Biochemist: The target is a CAP domain-containing protein from a Chloroflexota bacterium: MFLVNERRAQGGLSALAPNAALINAAQRYAELHFAAGPYQLSHTLDGMPSDRAARAGYTGGVGEVIVTGPPSAQKLVDLWMGSPPHYAVIMGAQYSEIGVGCAEGPYADGAGNVFETALCVGMAGIP

The starting design is a 92-residue minibinder: SGSFPISPEERAEIIRRGREILDENREKFSPETRERFRALLDKLEGGKKISEEEADELYDEFLRLYEKTGDRIFLQLAVIVLELSGGFFALI

The two are predicted to dock like this:
């Protein structure tokens, strides 16, 4: 993800290399999670993050962040940056690889409002 | 819903933190930007709605300042605007 690496560069960290297995795992989970409910966030709908990474072919250690909100990559990344546990993953010096996937669509809140919504999954890796 | 909107207590704390950053860093803002953010915080503390345009303009301004200066207070303020304006976001 370009924006993740932009924030890391601003913090003096090396860029995370895009990894195809992590991208595929993150994208599939974003789609699955959006379909299951974009605001009832869980790291475990289809097993642990390491399980989904391994199924996609990535056997290293992973850190996972998930955000749902307005369909703006910039806003969603900045929500991660403003939350200490999520910031720690984004800015983790131990990571060298990343995959990001997003799903988007309308969400009805049950009170008569419909919002354009995106759910994004970031998976940072230690090979 | 399955969303986790901020509680009234969390909302009040976010507003208080925004005021604190603004007051402690007055010299870093144009008078116009400082007044716009203060007015936004006053509206929210008073239970009033803010427009999406009003919120986006402040978010964009603070993000631009962060990108230009590297001063993390501007990222903190940009995130505060997001937390107070959107209503519906969730993180895990």

Where do they meet?

Structural biologist: The binder's third and fourth helices lie against the target helix carrying Lys75, Asp78 and Leu79. Its C-terminal strand pairs with the target backbone at Ile66 and Thr68, and the preceding loop reaches target Tyr39 and Phe115. All structures and binding outcomes here are predicted, not measured.

Biochemist: What is the effect of p.Tyr59Trp + p.Val79Ile + p.Ala90Ser on binding?

Structural biologist: Strongly negative, by prediction. Originally, binder Tyr59 hydrogen-bonds to target Gln74 and Asp78, Val79 sits against target Gly82, and Ala90 touches target Leu41. Larger helix residues may crowd the interface, but the mutant cannot be placed reliably, so the cause stays open.

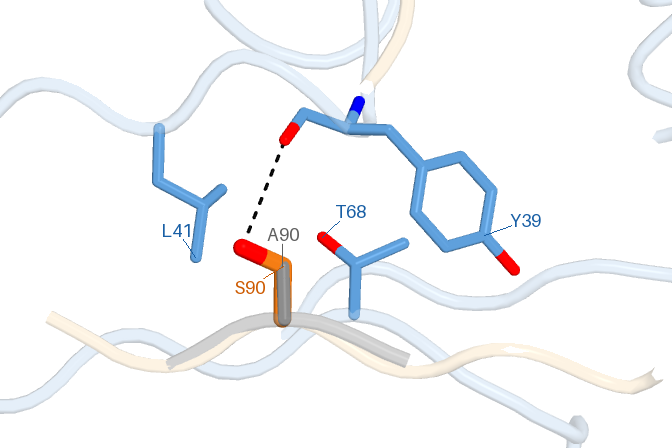
The p.Ala90Ser substitution near target Tyr39, Leu41 and Thr68, with the old side chain gray, the new one orange and target residues blue. Here and below, any dashes link polar atoms that lie close in one sampled model; the text follows the consensus of the predictions, so the two can differ.

Biochemist: With p.Gly2Asn + p.Arg72Tyr, would the complex be more or less stable?

Structural biologist: More stable in the model, making this the running best. In the fourth helix, Tyr72 still rests on target Tyr87 but trades arginine's hydrogen bond to that residue for one to the target's Met81 backbone. Binder Asn2 makes no lasting contact, so the aromatic ring is the likelier contributor, though neither substitution is isolated.

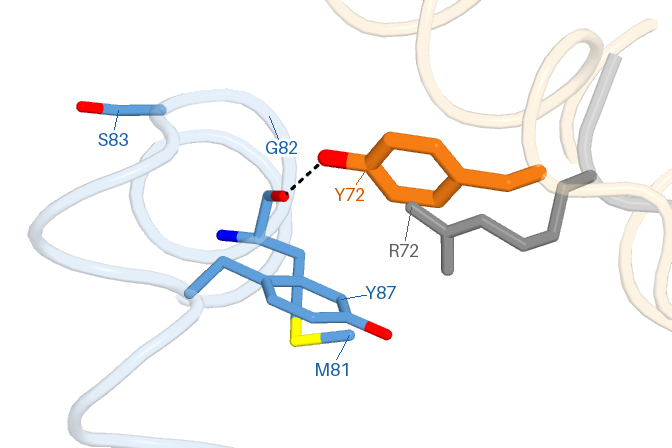
The p.Arg72Tyr substitution beside target Met81 and Tyr87.

Biochemist: How does p.Tyr59Val + p.Tyr72Met compare with the running best in affinity?

Structural biologist: It is predicted to fall far short. No trustworthy pose emerges. Neither replacement can reproduce the tyrosines' hydrogen bonds, from binder position 59 to target Asp78 and from 72 to target Met81, which may explain the loss.

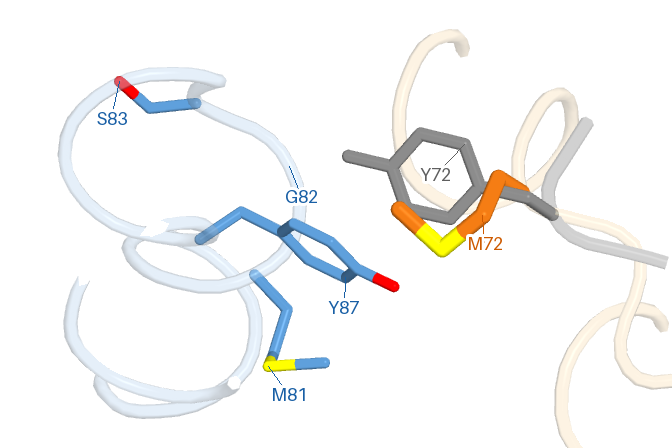
The p.Tyr72Met substitution beside target Met81 and Tyr87.

Biochemist: What does p.Pro5Leu + p.Gly87Pro + p.Phe89Tyr do to binding?

Structural biologist: The computed effect is negative. Among these binder loop residues, Pro87 gains contact with target Phe115, Tyr89 keeps target Leu79, and position 5 has no stable partner before or after. The contacts don't explain the decline.

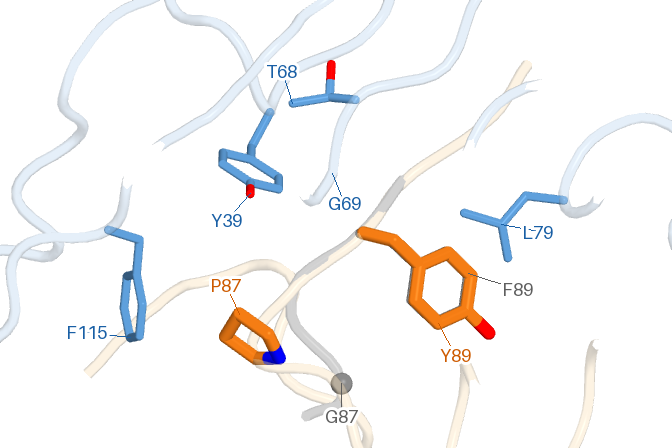
The p.Gly87Pro + p.Phe89Tyr substitutions near target Leu79 and Phe115.

Biochemist: Would p.Val79Thr + p.Gly87Pro + p.Ala90Arg make the complex more or less stable?

Structural biologist: Less stable, as modelled. Yet each adds to the interface: Thr79 reaches target Leu79, Pro87 target Pro70 and Phe115, and Arg90 target Tyr39. Both mutants with binder Pro87 lose ground, so that loop may need glycine's flexibility, but the accompanying substitutions leave this uncertain.

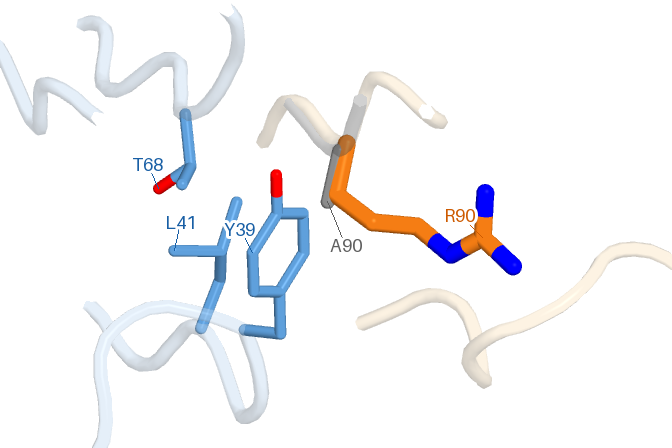
The p.Ala90Arg substitution near target Tyr39, Leu41 and Thr68.

Biochemist: How does the affinity of p.Leu75Ile + p.Ala90Arg compare?

Structural biologist: It closely matches the running best in the prediction, and isn't kept. Binder Ile75 adds target Gly82 to leucine's contacts with Asp78 and Met81. Binder Arg90 again reaches target Tyr39 and preserves the backbone bond to Thr68. Elsewhere some contacts form and others lapse, with no evident net benefit.

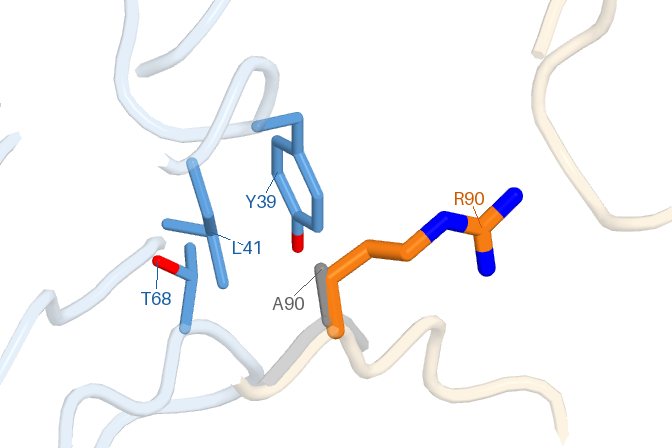
Target Tyr39, Leu41 and Thr68 around the p.Ala90Arg substitution.

Biochemist: What is the effect of p.Phe4Leu + p.Phe88Met + p.Phe89Ala?

Structural biologist: Negative for predicted binding. Binder Leu4 loses target Tyr39, and Ala89 only grazes target Leu79, where phenylalanine packs. Binder Met88 retains the old contacts and adds others, so the missing rings at 4 and 89 are the more plausible cost.

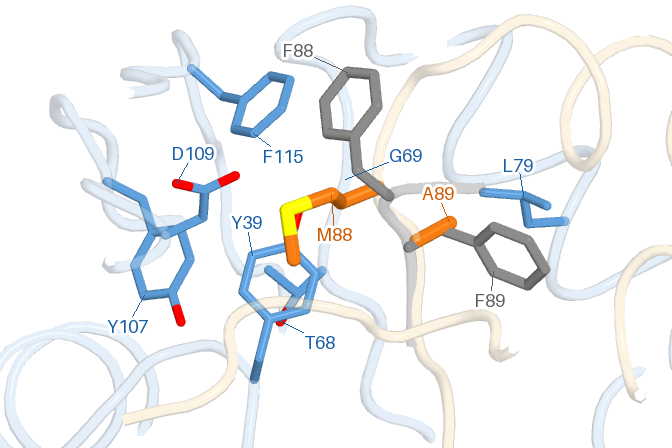
The p.Phe88Met + p.Phe89Ala substitutions near target Tyr39, Leu79 and Phe115.

Biochemist: Is the complex more or less stable with p.Glu67Asp + p.Phe88Val?

Structural biologist: It is expected to be less stable. In the third helix, Glu67 forms a salt bridge with target Arg7; the shorter aspartate hydrogen-bonds to target Gln10 instead. Binder Val88 still engages target Tyr39 and Phe115, which points tentatively to the lost charge pair.

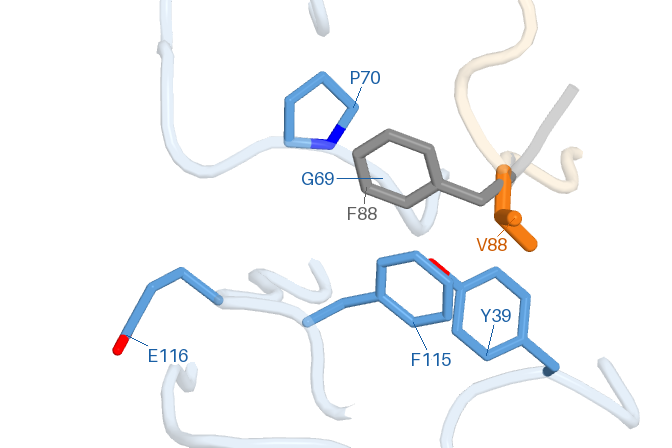
The p.Phe88Val substitution near target Tyr39 and Phe115.

Biochemist: How does p.Pro5Leu alone compare with the running best?

Structural biologist: Its computed affinity falls short. Neither residue holds a contact with the target, so the cost seems indirect: proline restricts the backbone and may organize the binder's N-terminal loop. This could also contribute to the earlier loss involving this substitution.

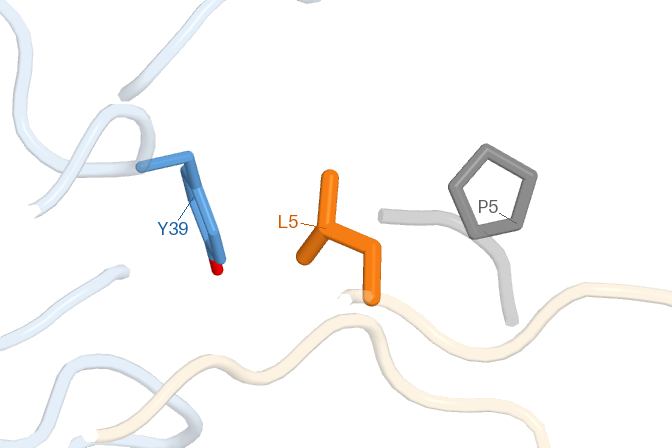
The p.Pro5Leu substitution near target Tyr39, with the old binder superimposed on the new pose.

Biochemist: And the effect of p.Pro5Leu + p.Ala90Arg + p.Leu91Val?

Structural biologist: Negative, according to the model. In the binder strand, Arg90 adds target Tyr39, while Val91 keeps leucine's contacts with target Val67 and His86. Since p.Pro5Leu is unfavorable alone, the strand substitutions need not be at fault.

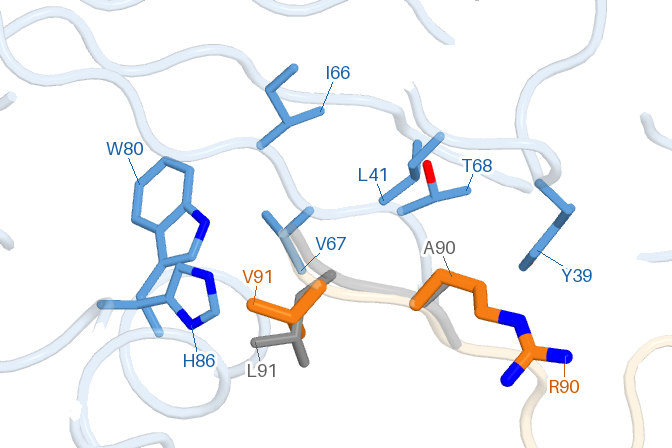
The p.Ala90Arg + p.Leu91Val substitutions near target Tyr39, Val67 and His86.

Biochemist: If p.Thr69Ser + p.Leu75Ile + p.Phe89Tyr goes in, is the complex more or less stable?

Structural biologist: More stable by prediction, and all three carry forward. Where binder Phe89 meets target Leu79, Tyr89 also covers target Gly69, Pro70 and Leu76. Binder Ile75 stays against target Asp78, and position 69 of the binder remains without a partner. The tyrosine's broader packing is a plausible reason, but it depends on context: the earlier Tyr89 mutant lacks it.

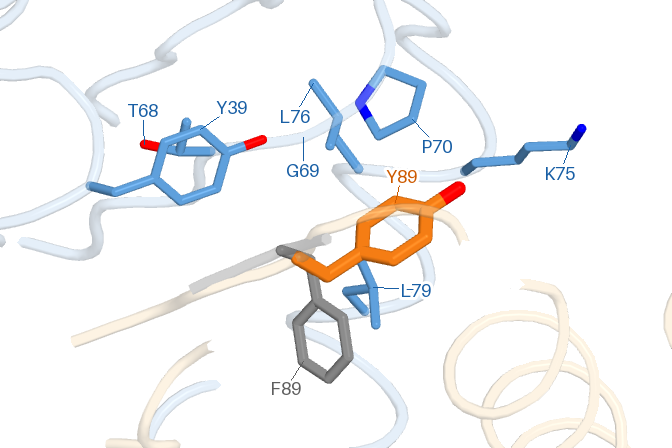
The p.Phe89Tyr substitution among target Gly69, Pro70, Leu76 and Leu79.

Biochemist: How does p.Val79Thr compare with that new running best?

Structural biologist: It outperforms it in predicted affinity and is kept. Threonine preserves valine's contacts with target Leu79 and Gly82 and adds Asp78, while binder Ile75 settles against target Gly82. Similar in size to valine but more polar, it may suit a tight spot beside an acidic residue. Its earlier failure therefore probably reflects the accompanying substitutions or the different background.

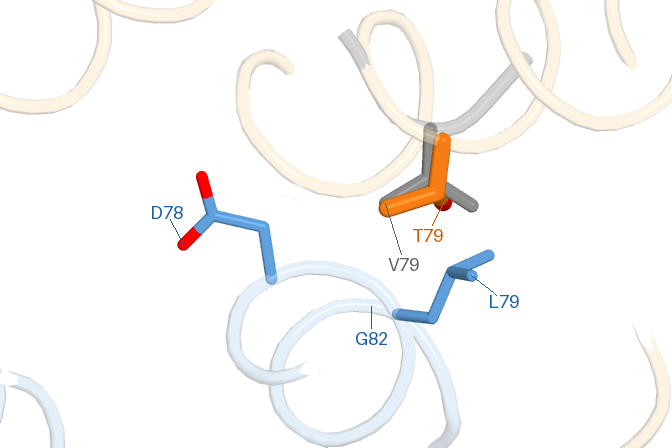
The p.Val79Thr substitution against target Asp78, Leu79 and Gly82.

Biochemist: What does p.Ile75Glu + p.Glu83Ala + p.Leu91Phe do to binding?

Structural biologist: The predicted effect is strongly negative. Without a dependable pose, only the old contacts offer clues. Glutamate at binder position 75 would face target Asp78, a like charge, and phenylalanine may overfill binder Leu91's niche among target Val67, Leu79, Trp80 and His86. Binder Glu83 has only a marginal contact to lose.

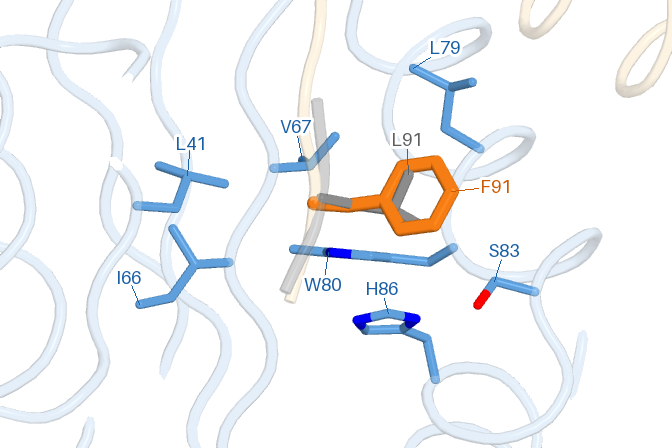
The p.Leu91Phe substitution among target Val67, Leu79, Trp80 and His86.

Biochemist: Would p.Asn2Tyr + p.Tyr66Met + p.Thr79Lys leave the complex more or less stable?

Structural biologist: Far less stable, as computed, with no convincing placement. Binder Asn2 and Tyr66 have little or no contact beforehand, whereas Thr79 lies snugly against the target helix. A long lysine may not fit there despite target Asp78 nearby, though the other substitutions could contribute.

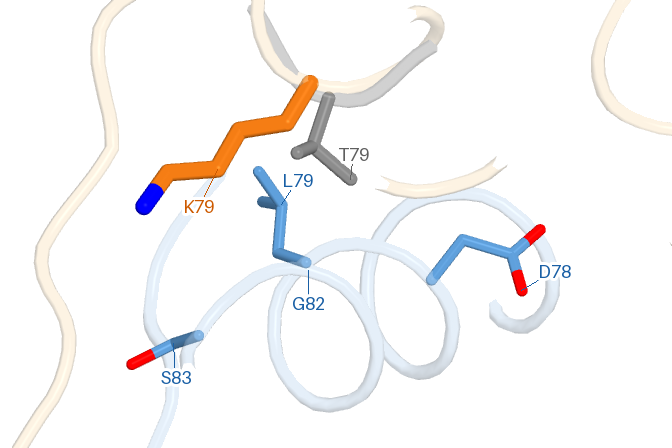
The p.Thr79Lys substitution near target Asp78, Leu79 and Gly82.

Biochemist: Where does p.Phe4Arg + p.Leu82Val + p.Phe88Tyr stand against the running best?

Structural biologist: Far below it in modelled affinity. Binder Arg4 loses phenylalanine's packing with target Tyr39 and Tyr107. Binder Val82 still touches target Lys75 and Leu79, but binder Tyr72 and Ile75 slip off target Gly82. A new hydrogen bond from binder Tyr88 to target Asp109 apparently cannot compensate.

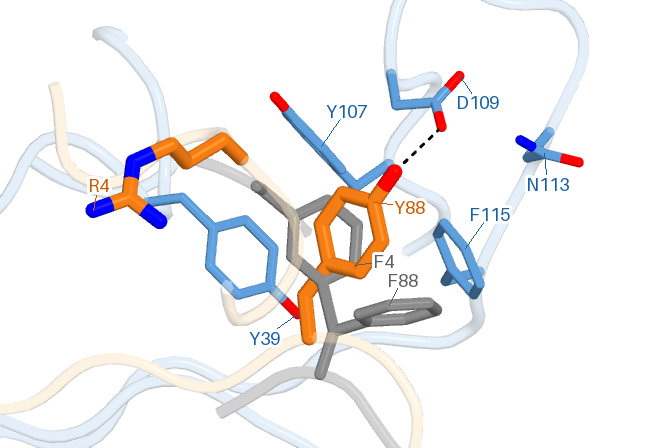
The p.Phe4Arg + p.Phe88Tyr substitutions near target Tyr39, Tyr107 and Asp109.

Biochemist: What is the effect of p.Thr33Leu + p.Phe88Pro + p.Leu91Val?

Structural biologist: Positive for predicted binding, so this becomes the running best. Binder Pro88 keeps target Tyr39 and Phe115 and adds Pro70. Binder Val91 retains target Val67 and His86 while giving up Leu79 and Trp80. In the binder's second helix, position 33 stays off the interface. Meanwhile, binder Asn2 and Phe4 gain backbone hydrogen bonds to target Leu41 and Tyr39, respectively. A stiffer loop at 88 might help the N-terminus settle, but no single substitution can take the credit.

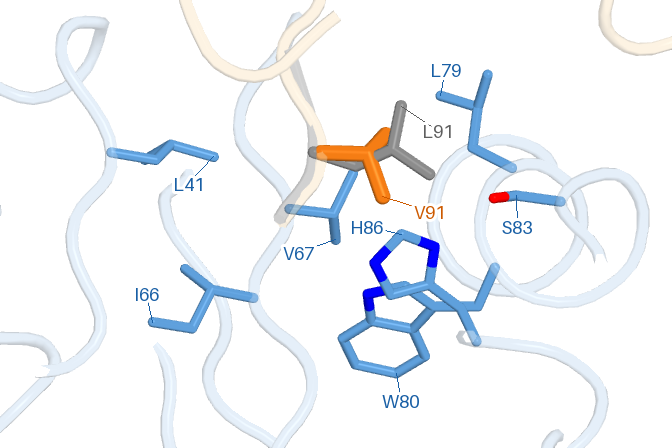
The p.Leu91Val substitution near target Val67, Trp80 and His86.

Biochemist: With p.Phe4Ser + p.Tyr66Leu + p.Tyr89Gln, is the complex more or less stable?

Structural biologist: Much less stable in the prediction. The binder's N-terminus lets go of target Tyr39, Gln40 and Leu41, and Gln89 merely brushes the target where tyrosine packs broadly. Binder Leu66 loses its predecessor's faint contacts, and the salt bridge to target Arg7 disappears. Removing these rings probably loosens several anchors together.

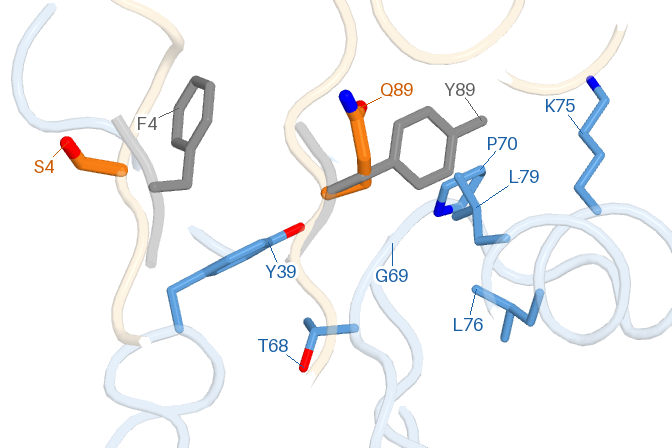
The p.Phe4Ser + p.Tyr89Gln substitutions near target Tyr39, Pro70 and Leu79.

Biochemist: How does p.Tyr89Asp compare with the running best?

Structural biologist: Its expected affinity falls far short. Aspartate keeps target Leu79 but loses Gly69, Pro70 and Leu76, and neighboring binder Pro88 also leaves target Pro70. This single substitution suggests that a short, charged side chain is a poor match for that largely nonpolar patch.

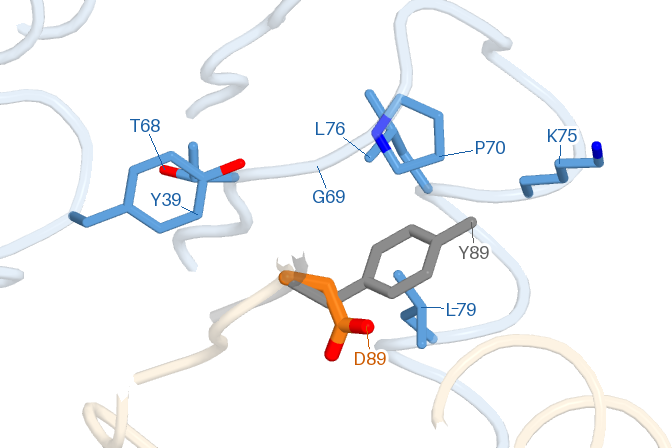
The p.Tyr89Asp substitution among target Gly69, Pro70, Leu76 and Leu79.

Biochemist: Which design is best overall?

Structural biologist: The one carrying p.Gly2Asn + p.Thr33Leu + p.Thr69Ser + p.Arg72Tyr + p.Leu75Ile + p.Val79Thr + p.Phe88Pro + p.Phe89Tyr + p.Leu91Val. It is predicted to bind far better than the start, with a confidently modelled interface: SNSFPISPEERAEIIRRGREILDENREKFSPELRERFRALLDKLEGGKKISEEEADELYDEFLRLYEKSGDYIFIQLATIVLELSGGPYAVI

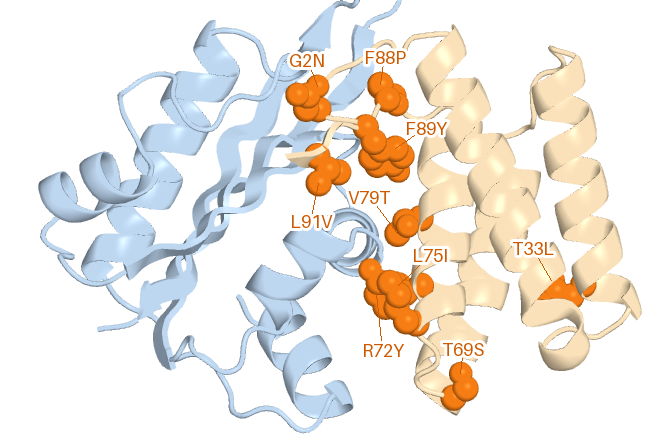
The final complex, with the target pale blue, the binder pale orange and side chains that differ from the start as orange spheres.

Biochemist: So what does this target want from a binder?

Structural biologist: Along the helices, the predictions favor tyrosines at binder positions 59 and 72, hydrogen-bonding to target Asp78 and the Met81 backbone. Binder Ile75, Thr79 and Leu82 provide close packing, with threonine preferred over valine at 79. Binder Asp56 and Glu67 supply acidic partners for target Lys75 and Arg7.

Beyond the helices, they favor aromatic rings at binder position 4, against target Tyr39, and at 89, over target Pro70, Leu76 and Leu79. Proline is preferred to leucine at binder position 5 and fits at 88. Binder Ala90, Val91 and Ile92 form a nonpolar strand that pairs with the target backbone.

They disfavor small or charged replacements for the ring at binder position 89. Less certainly, because the substitutions come in combinations, they disfavor losing the ring at 4, shortening the acid at 67, placing charge at 75 or 79, proline at 87 and extra bulk at 91. Added contacts alone do not ensure better predicted binding.